Designing a nanobody against a DUF3572 family protein

The target is a DUF3572 family protein from Rhodospirillales, and the sequence used here may be a single domain of it.

Target sequence: MKQEQAETLALQALSFLVEDEDRLDRFLALSGLDQNDLRDRIADPAFLGGVLDHILGHEPDLLDFAAAADIDPTVVLRARATLPGVNPDW

Starting nanobody (VHH): DVQLVESGGGLVQPGGSLRLSCAASGFLLRLYIMGWFRQAPGKEREFIGAIIWHSGTTYYAISERGRFTISRDNSKNTLYLQMNSLRPEDTAVYYCAAIALNGPNIRPAESYKYWGQGTLVTVSS

Predicted complex (target, then binder):
């Protein structure tokens, strides 16, 4: 998987989170961010990797996202591995 | 809260040109596909085209005649519709709309969650 493809998938994941108030609130709370941080960081590949980490850490969100995107959930893991900022303790 | 506001409509003569703008606020536009629609009196909303914000990739209605061009200015959070060689049948209210990048089919109006209030374009002598 190329980095551009992984960044696009992470943007799709963030779009999935933003469109549901409860999912967005949980993401912001767990990551310690607010709406302005999203705007400032949305082009940063390391931040986008963090979005995928959030999805991967929440199986219901992972499965719902993968279904909405019509992909195998393992594709999300491959995309995360391509993006910078991997943190095993996430 | 999110808001879309169209502007640039008005009266133009046949053969003329007009550029519509759609200012977006409260959106992280890289997460959206932006579309243009129009609605003539007594008709349903018609898909004109769409742009994937983060890539700049555009799609146009199958009936597109090459007269309209969609673009965006990322620094101004603004979507544009350039309309050339205008005809009286182009008279309509023009709408911009947004659908999430992880959303359904971009062509039906019912797929779009966010809408502007529209700007009137009148093409007449």
């Amino acid at each position: 998987m190329k980095q551009e493809q992984a960044e696009t998938l992470a943007l799709q994941a963030l779009s999935f989170l933003v469109e549901d108030e409860d999912r967005l609130d949980r993401f912001l709370a767990l990551s310690g961010l607010d709406q302005n941080d999203l705007r400032d960081r949305i082009a940063d590949p390391a931040f986008l990797g963090g979005v995928l980490d959030h999805i991967l850490g929440h199986e219901p969100d992972l499965l719902d996202f993968a279904a909405a995107a019509d992909i195998d959930p393992t594709v999300v893991l491959r995309a995360r591995a391509t993006l910078p900022g991997v943190n095993p303790d996430w | 809260d999110v808001q879309l506001v169209e502007s640039g409509g008005g009266l133009v003569q046949p053969g003329g040109s007009l550029r519509l703008s759609c200012a977006a606020s409260g959106f992280l536009l890289r997460l959206y596909i932006m579309g243009w629609f129009r609605q003539a009196p007594g008709k349903e909303r018609e898909f004109i085209g769409a742009i994937i914000w983060h890539s700049g990739t555009t799609y146009y209605a199958i009936s597109e005649r090459g007269r309209f061009t969609i673009s965006r200015d990322n620094s101004k959070n603004t979507l544009y519709l350039q309309m050339n060689s205008l005809r009286p049948e182009d008279t309509a209210v023009y709408y911009c709309a947004a659908i999430a990048l992880n959303g359904p089919n971009i062509r039906p109006a019912e797929s779009y969650k966010y809408w502007g209030q529209g700007t009137l374009v009148t093409v007449s002598s």

The site is mostly helical. It includes the target's nonpolar Leu11, Leu14, Phe16, Val18, Ile42 and Phe65, alongside polar Gln12 and Ser15 and acidic Glu19. Numbering runs sequentially along each chain and follows no antibody scheme.

Every structure and binding outcome here comes from computation, with nothing measured in an experiment. Each candidate adds a mutation to the template, the best design so far, and is compared with it.

What does Y32L do in the binder's CDR1 loop? It gives a predicted loss. Tyr32 hydrogen-bonds to the target's Glu19, whereas the leucine variant has no reliable modelled placement. Leucine's side chain cannot donate that bond, which may be the reason.

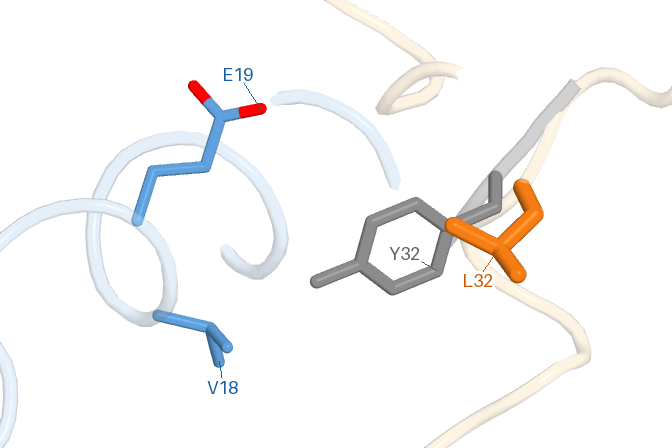
Y32L is shown with the old side chain in gray, the new one in orange, and target residues Val18 and Glu19 in blue. The close-ups each come from a single predicted structure, whose polar contacts are dashed; the text counts only contacts that most of the models share.

How does Y32A compare with the template? This is also a predicted loss. Alanine removes both the ring and the hydroxyl that reaches target Glu19, and the binding geometry becomes uncertain.

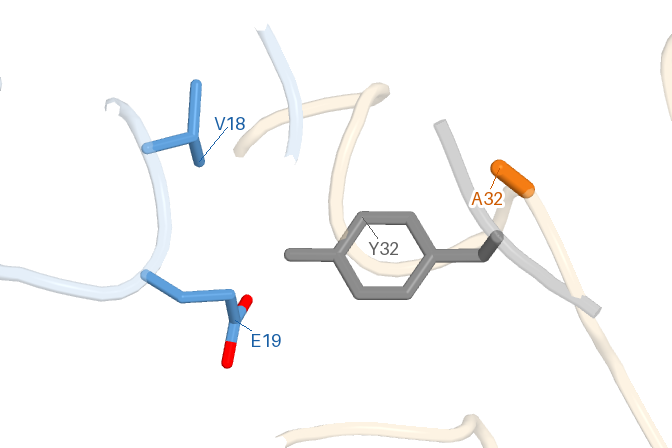
Y32A is laid onto the template's pose beside target Val18 and Glu19.

What about Y32M? Again a loss is predicted. Methionine is long and flexible but a poor partner for target Glu19, and no dependable complex emerges. All three replacements suggest that the hydrogen bond matters, though none separates the hydroxyl's role from the ring's.

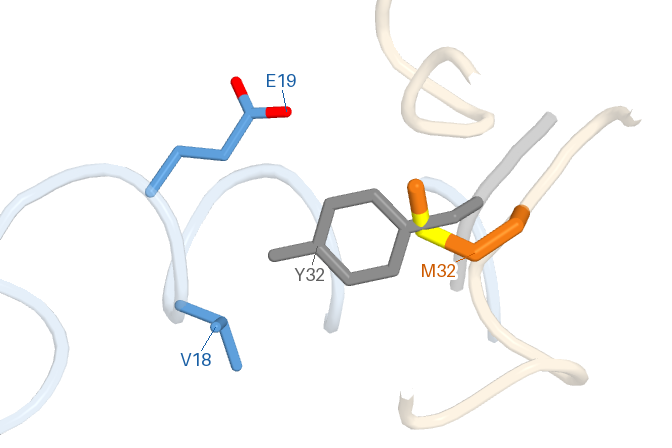
Y32M appears with target Val18 and Glu19.

What happens next door with L31N? The candidate shows a predicted loss. The binder's Leu31 rests against target Leu11, Leu14, Ser15, Val18 and Ile42, and its backbone hydrogen-bonds to Ser15. The asparagine variant cannot be placed with confidence, plausibly because an amide suits this largely oily patch poorly.

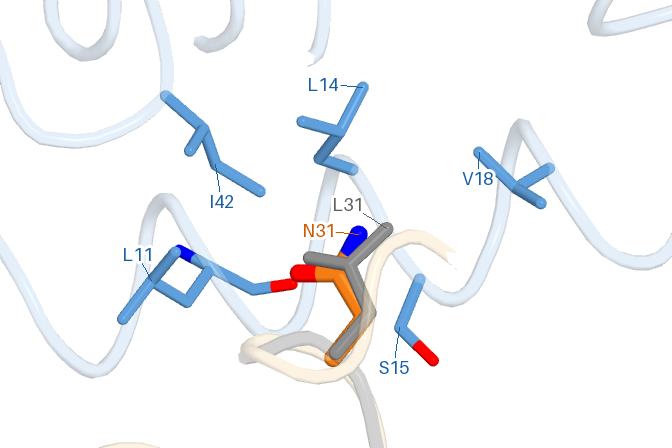
L31N is laid onto the template's pose among target Leu11, Leu14, Val18 and Ile42.

How does L31H fare? Histidine brings a predicted loss too. Leucine's hydrophobic contacts give way to an uncertain arrangement, and a flat, polar ring probably matches the patch in neither shape nor chemistry.

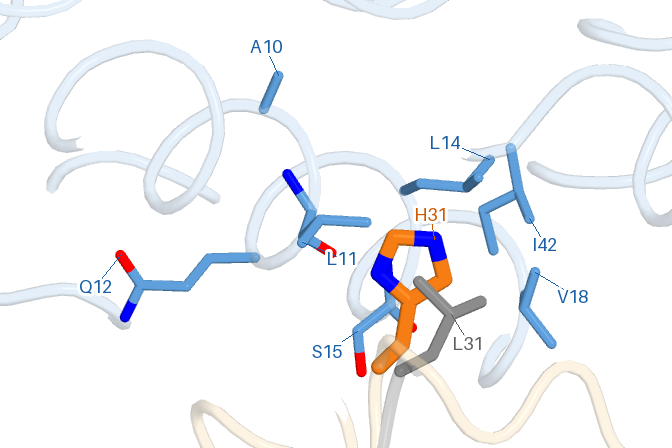
L31H is overlaid on the template's pose near target Leu11, Leu14, Ser15, Val18 and Ile42.

What follows from L101Q in CDR3? The result is a predicted loss. The binder's Leu101 lies against target Leu11 and Gln12, with a backbone hydrogen bond to Ser15. Glutamine keeps the same backbone atoms yet yields no trustworthy pose, which suggests that the nonpolar side chain helps seat the loop.

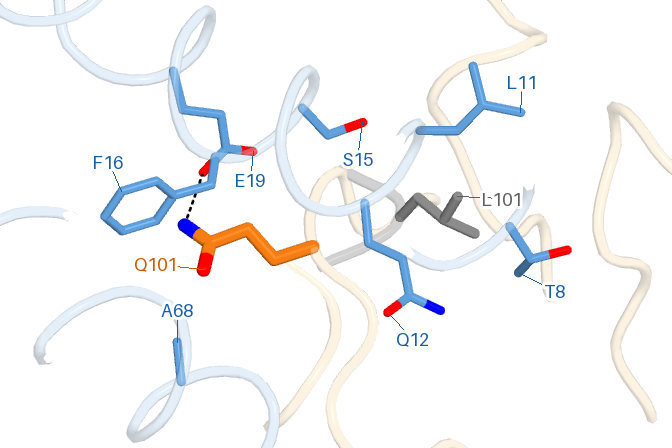
L101Q is shown near target Leu11, Gln12 and Ser15.

What does N102Y do? It produces a large predicted gain and becomes the template. The binder's Asn102 touches target Gln12 and Phe65. Tyrosine keeps these, adds Ser15, Phe16 and Ala68, and forms a backbone hydrogen bond to Ser15. The broad ring probably covers an aromatic patch that asparagine leaves underused. Nearby, binder Leu31 and Leu101 lose their backbone bonds to Ser15, while Leu101 gains one to target Gln12.

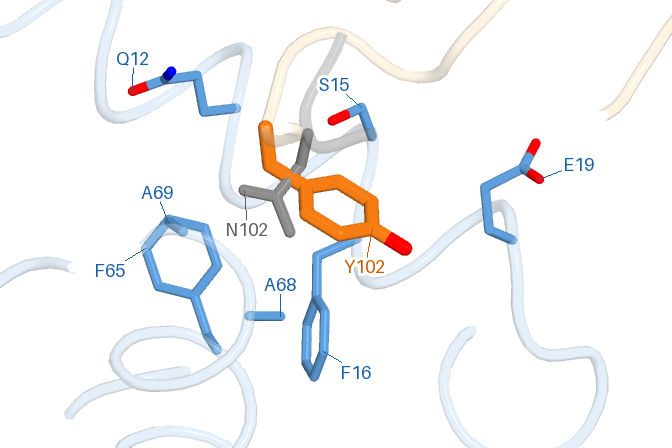
N102Y is shown with target Gln12, Ser15, Phe16, Phe65 and Ala68.

With Tyr102 in place, how does R30I in CDR1 fare? It registers a predicted loss. The binder's Arg30 contacts target Ile42, and isoleucine reaches Leu11 as well. Backbone bonds to target Ser15 return at binder Leu31 and Leu101, while that of Tyr102 disappears. This rearrangement may offset the added hydrophobic contact.

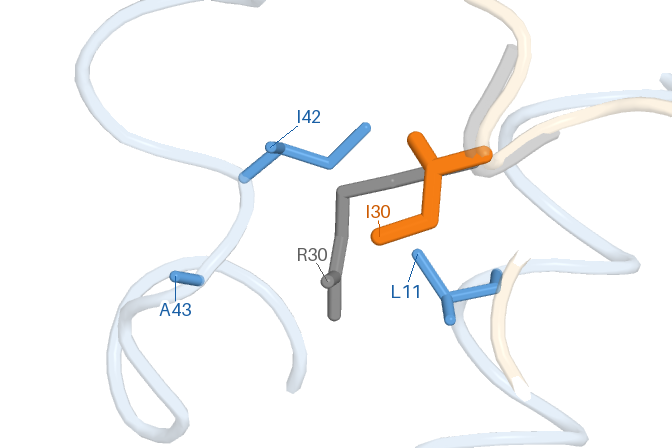
R30I appears beside target Leu11, Ile42 and Ala43.

What is the effect of L31Y? The predicted loss is large. Leucine fits among target Leu11, Leu14, Ser15, Val18 and Ile42, but with tyrosine the nanobody finds no convincing position. The ring may be too bulky for that space.

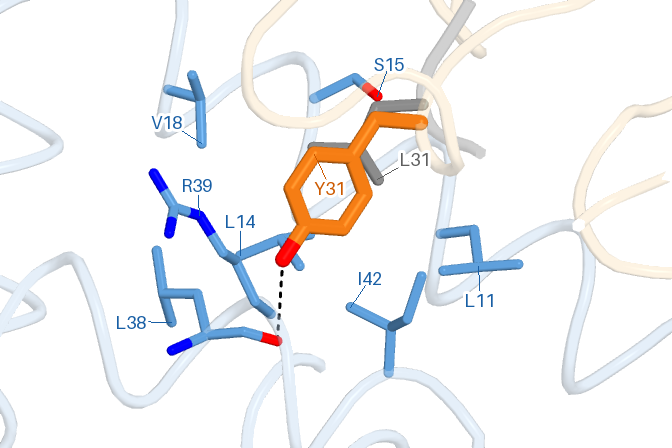
L31Y is shown among target Leu11, Leu14, Val18, Leu38 and Ile42.

How does Y102F compare? Removing the hydroxyl gives a predicted loss. Phenylalanine still meets target Gln12, Ser15, Phe16 and Ala68, but trades Phe65 for Glu19. Its backbone bond to Ser15 goes, and those from binder Leu31 and Leu101 return. Since the lost bond involves the backbone, the hydroxyl may act indirectly by positioning the ring.

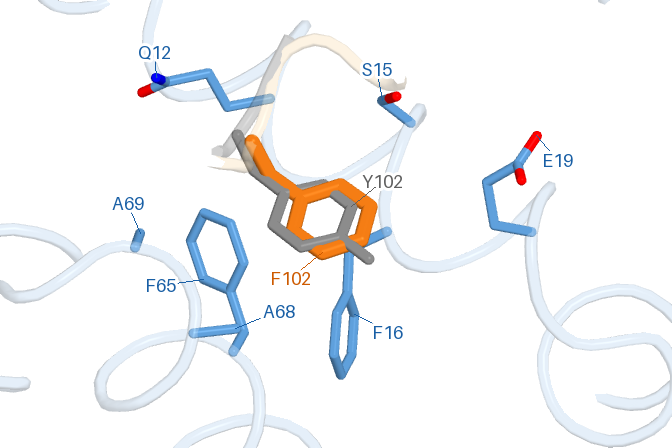
Y102F is drawn with target Ser15, Phe16, Glu19, Phe65 and Ala68.

What comes of L28V in CDR1? A loss is predicted. In this template Leu28 leans on target Arg39, whereas valine only grazes Arg39 and Ile42. Binder Leu101 also loses its backbone bond to target Gln12. The shorter side chain seems to lack the necessary reach.

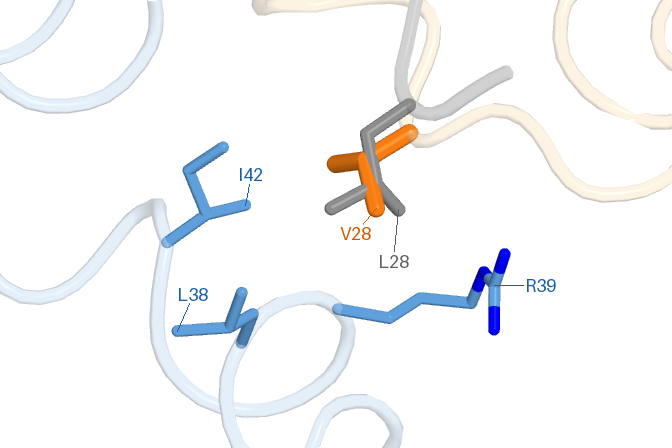
L28V is shown near target Leu38, Arg39 and Ile42.

And L31F? It causes a large predicted loss. Leucine's fit between target Leu11, Val18 and Ile42 is replaced by no reliable pose. Phenylalanine is hydrophobic, so the position apparently selects for size and shape as well.

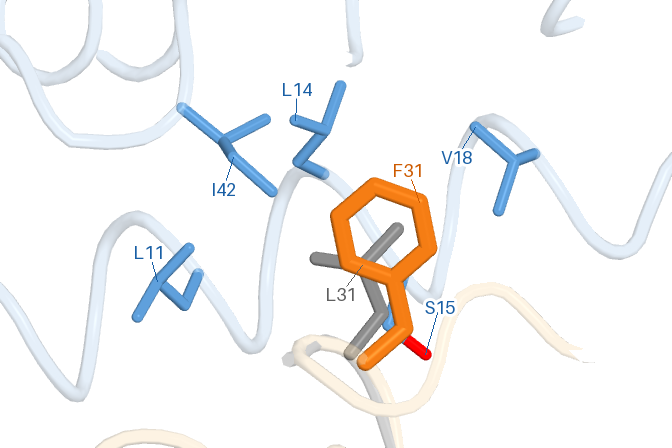
L31F appears among target Leu11, Leu14, Ser15, Val18 and Ile42.

What does N105G do in CDR3? The outcome is a predicted loss. Neither residue holds a lasting contact with the target. However, binder Leu101 and Tyr102 lose their backbone bonds to target Gln12 and Ser15 respectively, while binder Leu31 and Leu101 regain bonds to Ser15. Glycine may loosen the loop and let it shift.

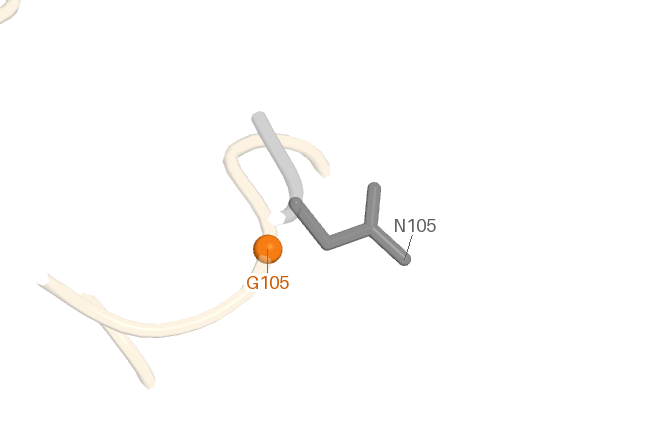
N105G is shown with no target residue close enough to draw.

How does L31S turn out? This candidate suffers a large predicted loss. Small, polar serine probably cannot replace leucine's contacts with target Leu11, Leu14, Val18 and Ile42, and the modelled complex is uncertain.

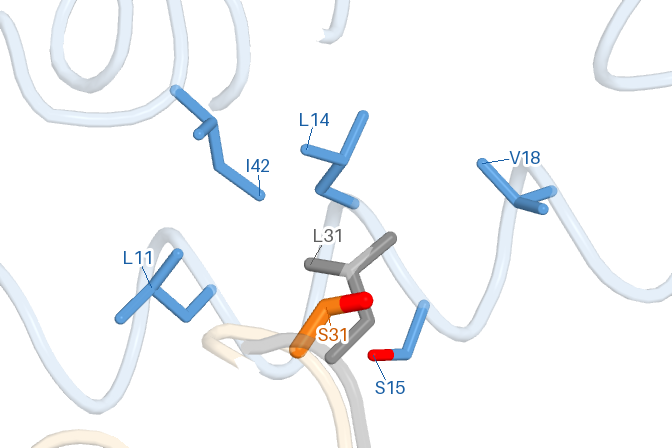
L31S is drawn with target Leu11, Leu14, Ser15, Val18 and Ile42.

What about I33V in CDR1? It brings a predicted gain and joins Tyr102 in the template. Neither isoleucine nor valine touches the target consistently, and binder Leu101 loses its backbone bond to target Gln12. The contacts do not explain the improvement, though a change in the nanobody's own packing is possible.

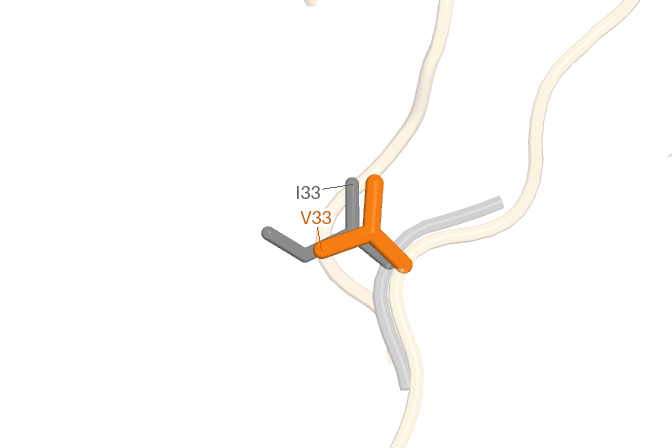
I33V is shown without target residues, as none lies close enough.

What follows from G103N in CDR3? A gain is predicted, and the mutation is carried forward. Position 103 makes no persistent target contact before or after. Its neighbor Pro104 now meets target Ala69, while Tyr102 gives up a contact it has with target Glu19 in the preceding template. Replacing flexible glycine may favor a better-fitting loop shape.

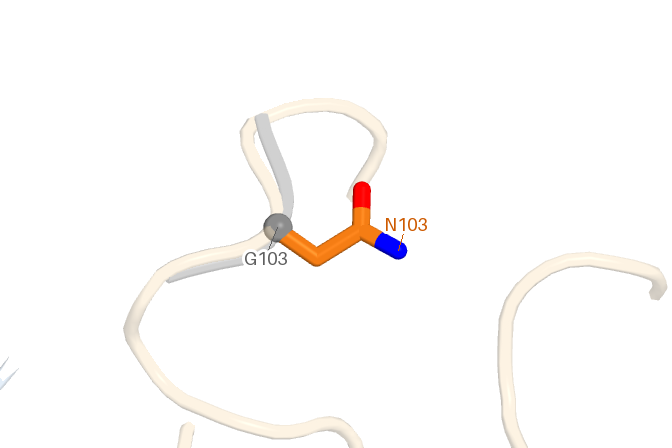
G103N appears with no target residue in drawing range.

How does R30I fare on this template? The prediction is essentially unchanged, so Arg30 stays. Isoleucine again adds target Leu11 to the Ile42 contact, this time with no change in backbone bonds. In neither setting does the extra contact bring a benefit.

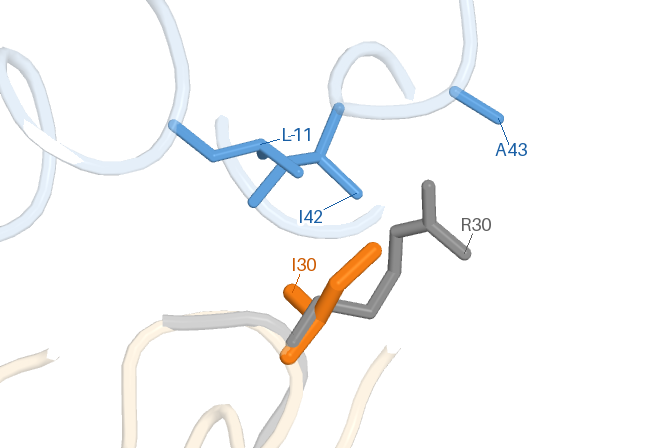
R30I is shown near target Leu11, Ile42 and Ala43.

What does H54N do in CDR2? There is no clear predicted gain or loss, and the template keeps His54. Histidine sits against target Thr8 and Leu11, while asparagine merely brushes Leu11. These contacts therefore seem to contribute little.

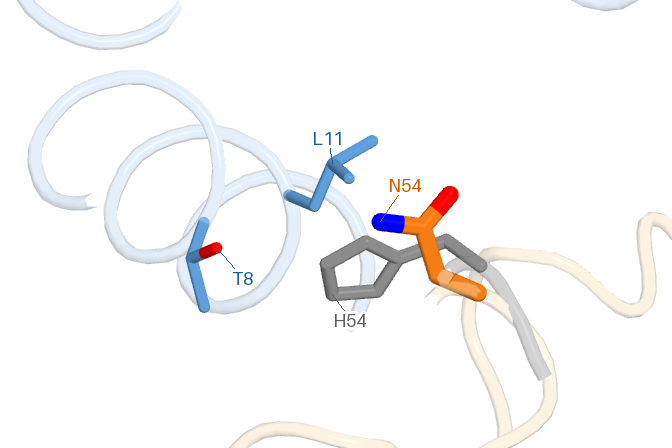
H54N appears beside target Thr8 and Leu11.

What is the effect of Y102M? It leads to a large predicted loss. Methionine retains tyrosine's contacts with target Gln12, Ser15, Phe16 and Ala68, along with the backbone bond to Ser15, but misses Phe65. That bond alone is evidently insufficient, and the ring and its reach to Phe65 probably matter.

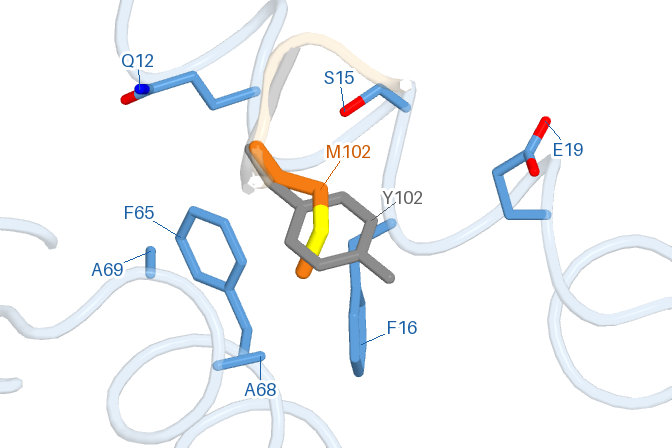
Y102M is shown with target Gln12, Ser15, Phe16, Phe65 and Ala68.

The best design overall carries I33V, N102Y and G103N. It shows a large predicted gain over the starting nanobody, and its interface is modelled with confidence.

Final sequence: DVQLVESGGGLVQPGGSLRLSCAASGFLLRLYVMGWFRQAPGKEREFIGAIIWHSGTTYYAISERGRFTISRDNSKNTLYLQMNSLRPEDTAVYYCAAIALYNPNIRPAESYKYWGQGTLVTVSS

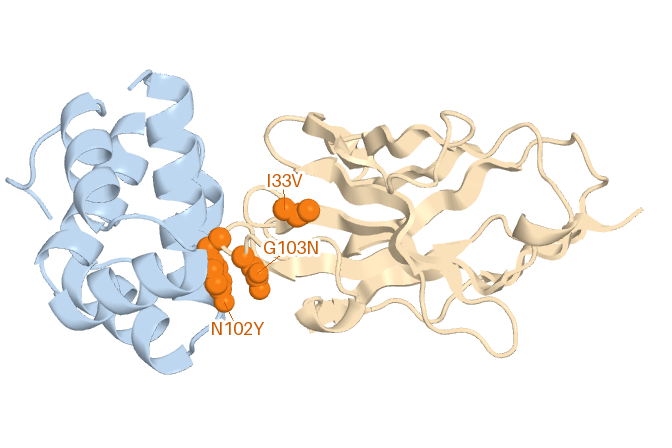
The whole final complex shows the target in pale blue and the binder in pale orange, with the side chains changed by I33V, N102Y and G103N as orange spheres.

The predictions favor a binder that covers two hydrophobic patches with differently shaped side chains. Binder position 31 needs leucine against target Leu11, Leu14, Val18 and Ile42, where every polar or aromatic replacement tried loses ground. Position 102 does best with tyrosine against target Phe16, Phe65 and Ala68, ahead of asparagine, phenylalanine and methionine. Binder Leu28 and Leu101 supply supporting nonpolar contact, and shortening the first or making the second polar is disfavored.

Target Glu19 is best met by keeping binder Tyr32 and avoiding aliphatic substitutes. Binder Lys113 and Tyr114 also engage it, through a salt bridge and a hydrogen bond, though neither is tested by mutation. The changes tried at binder positions 30 and 54 offer no advantage. Away from direct contact, the predictions favor Val33 and Asn103 and disfavor glycine at 103 or 105, probably because these positions shape the loops that meet the target.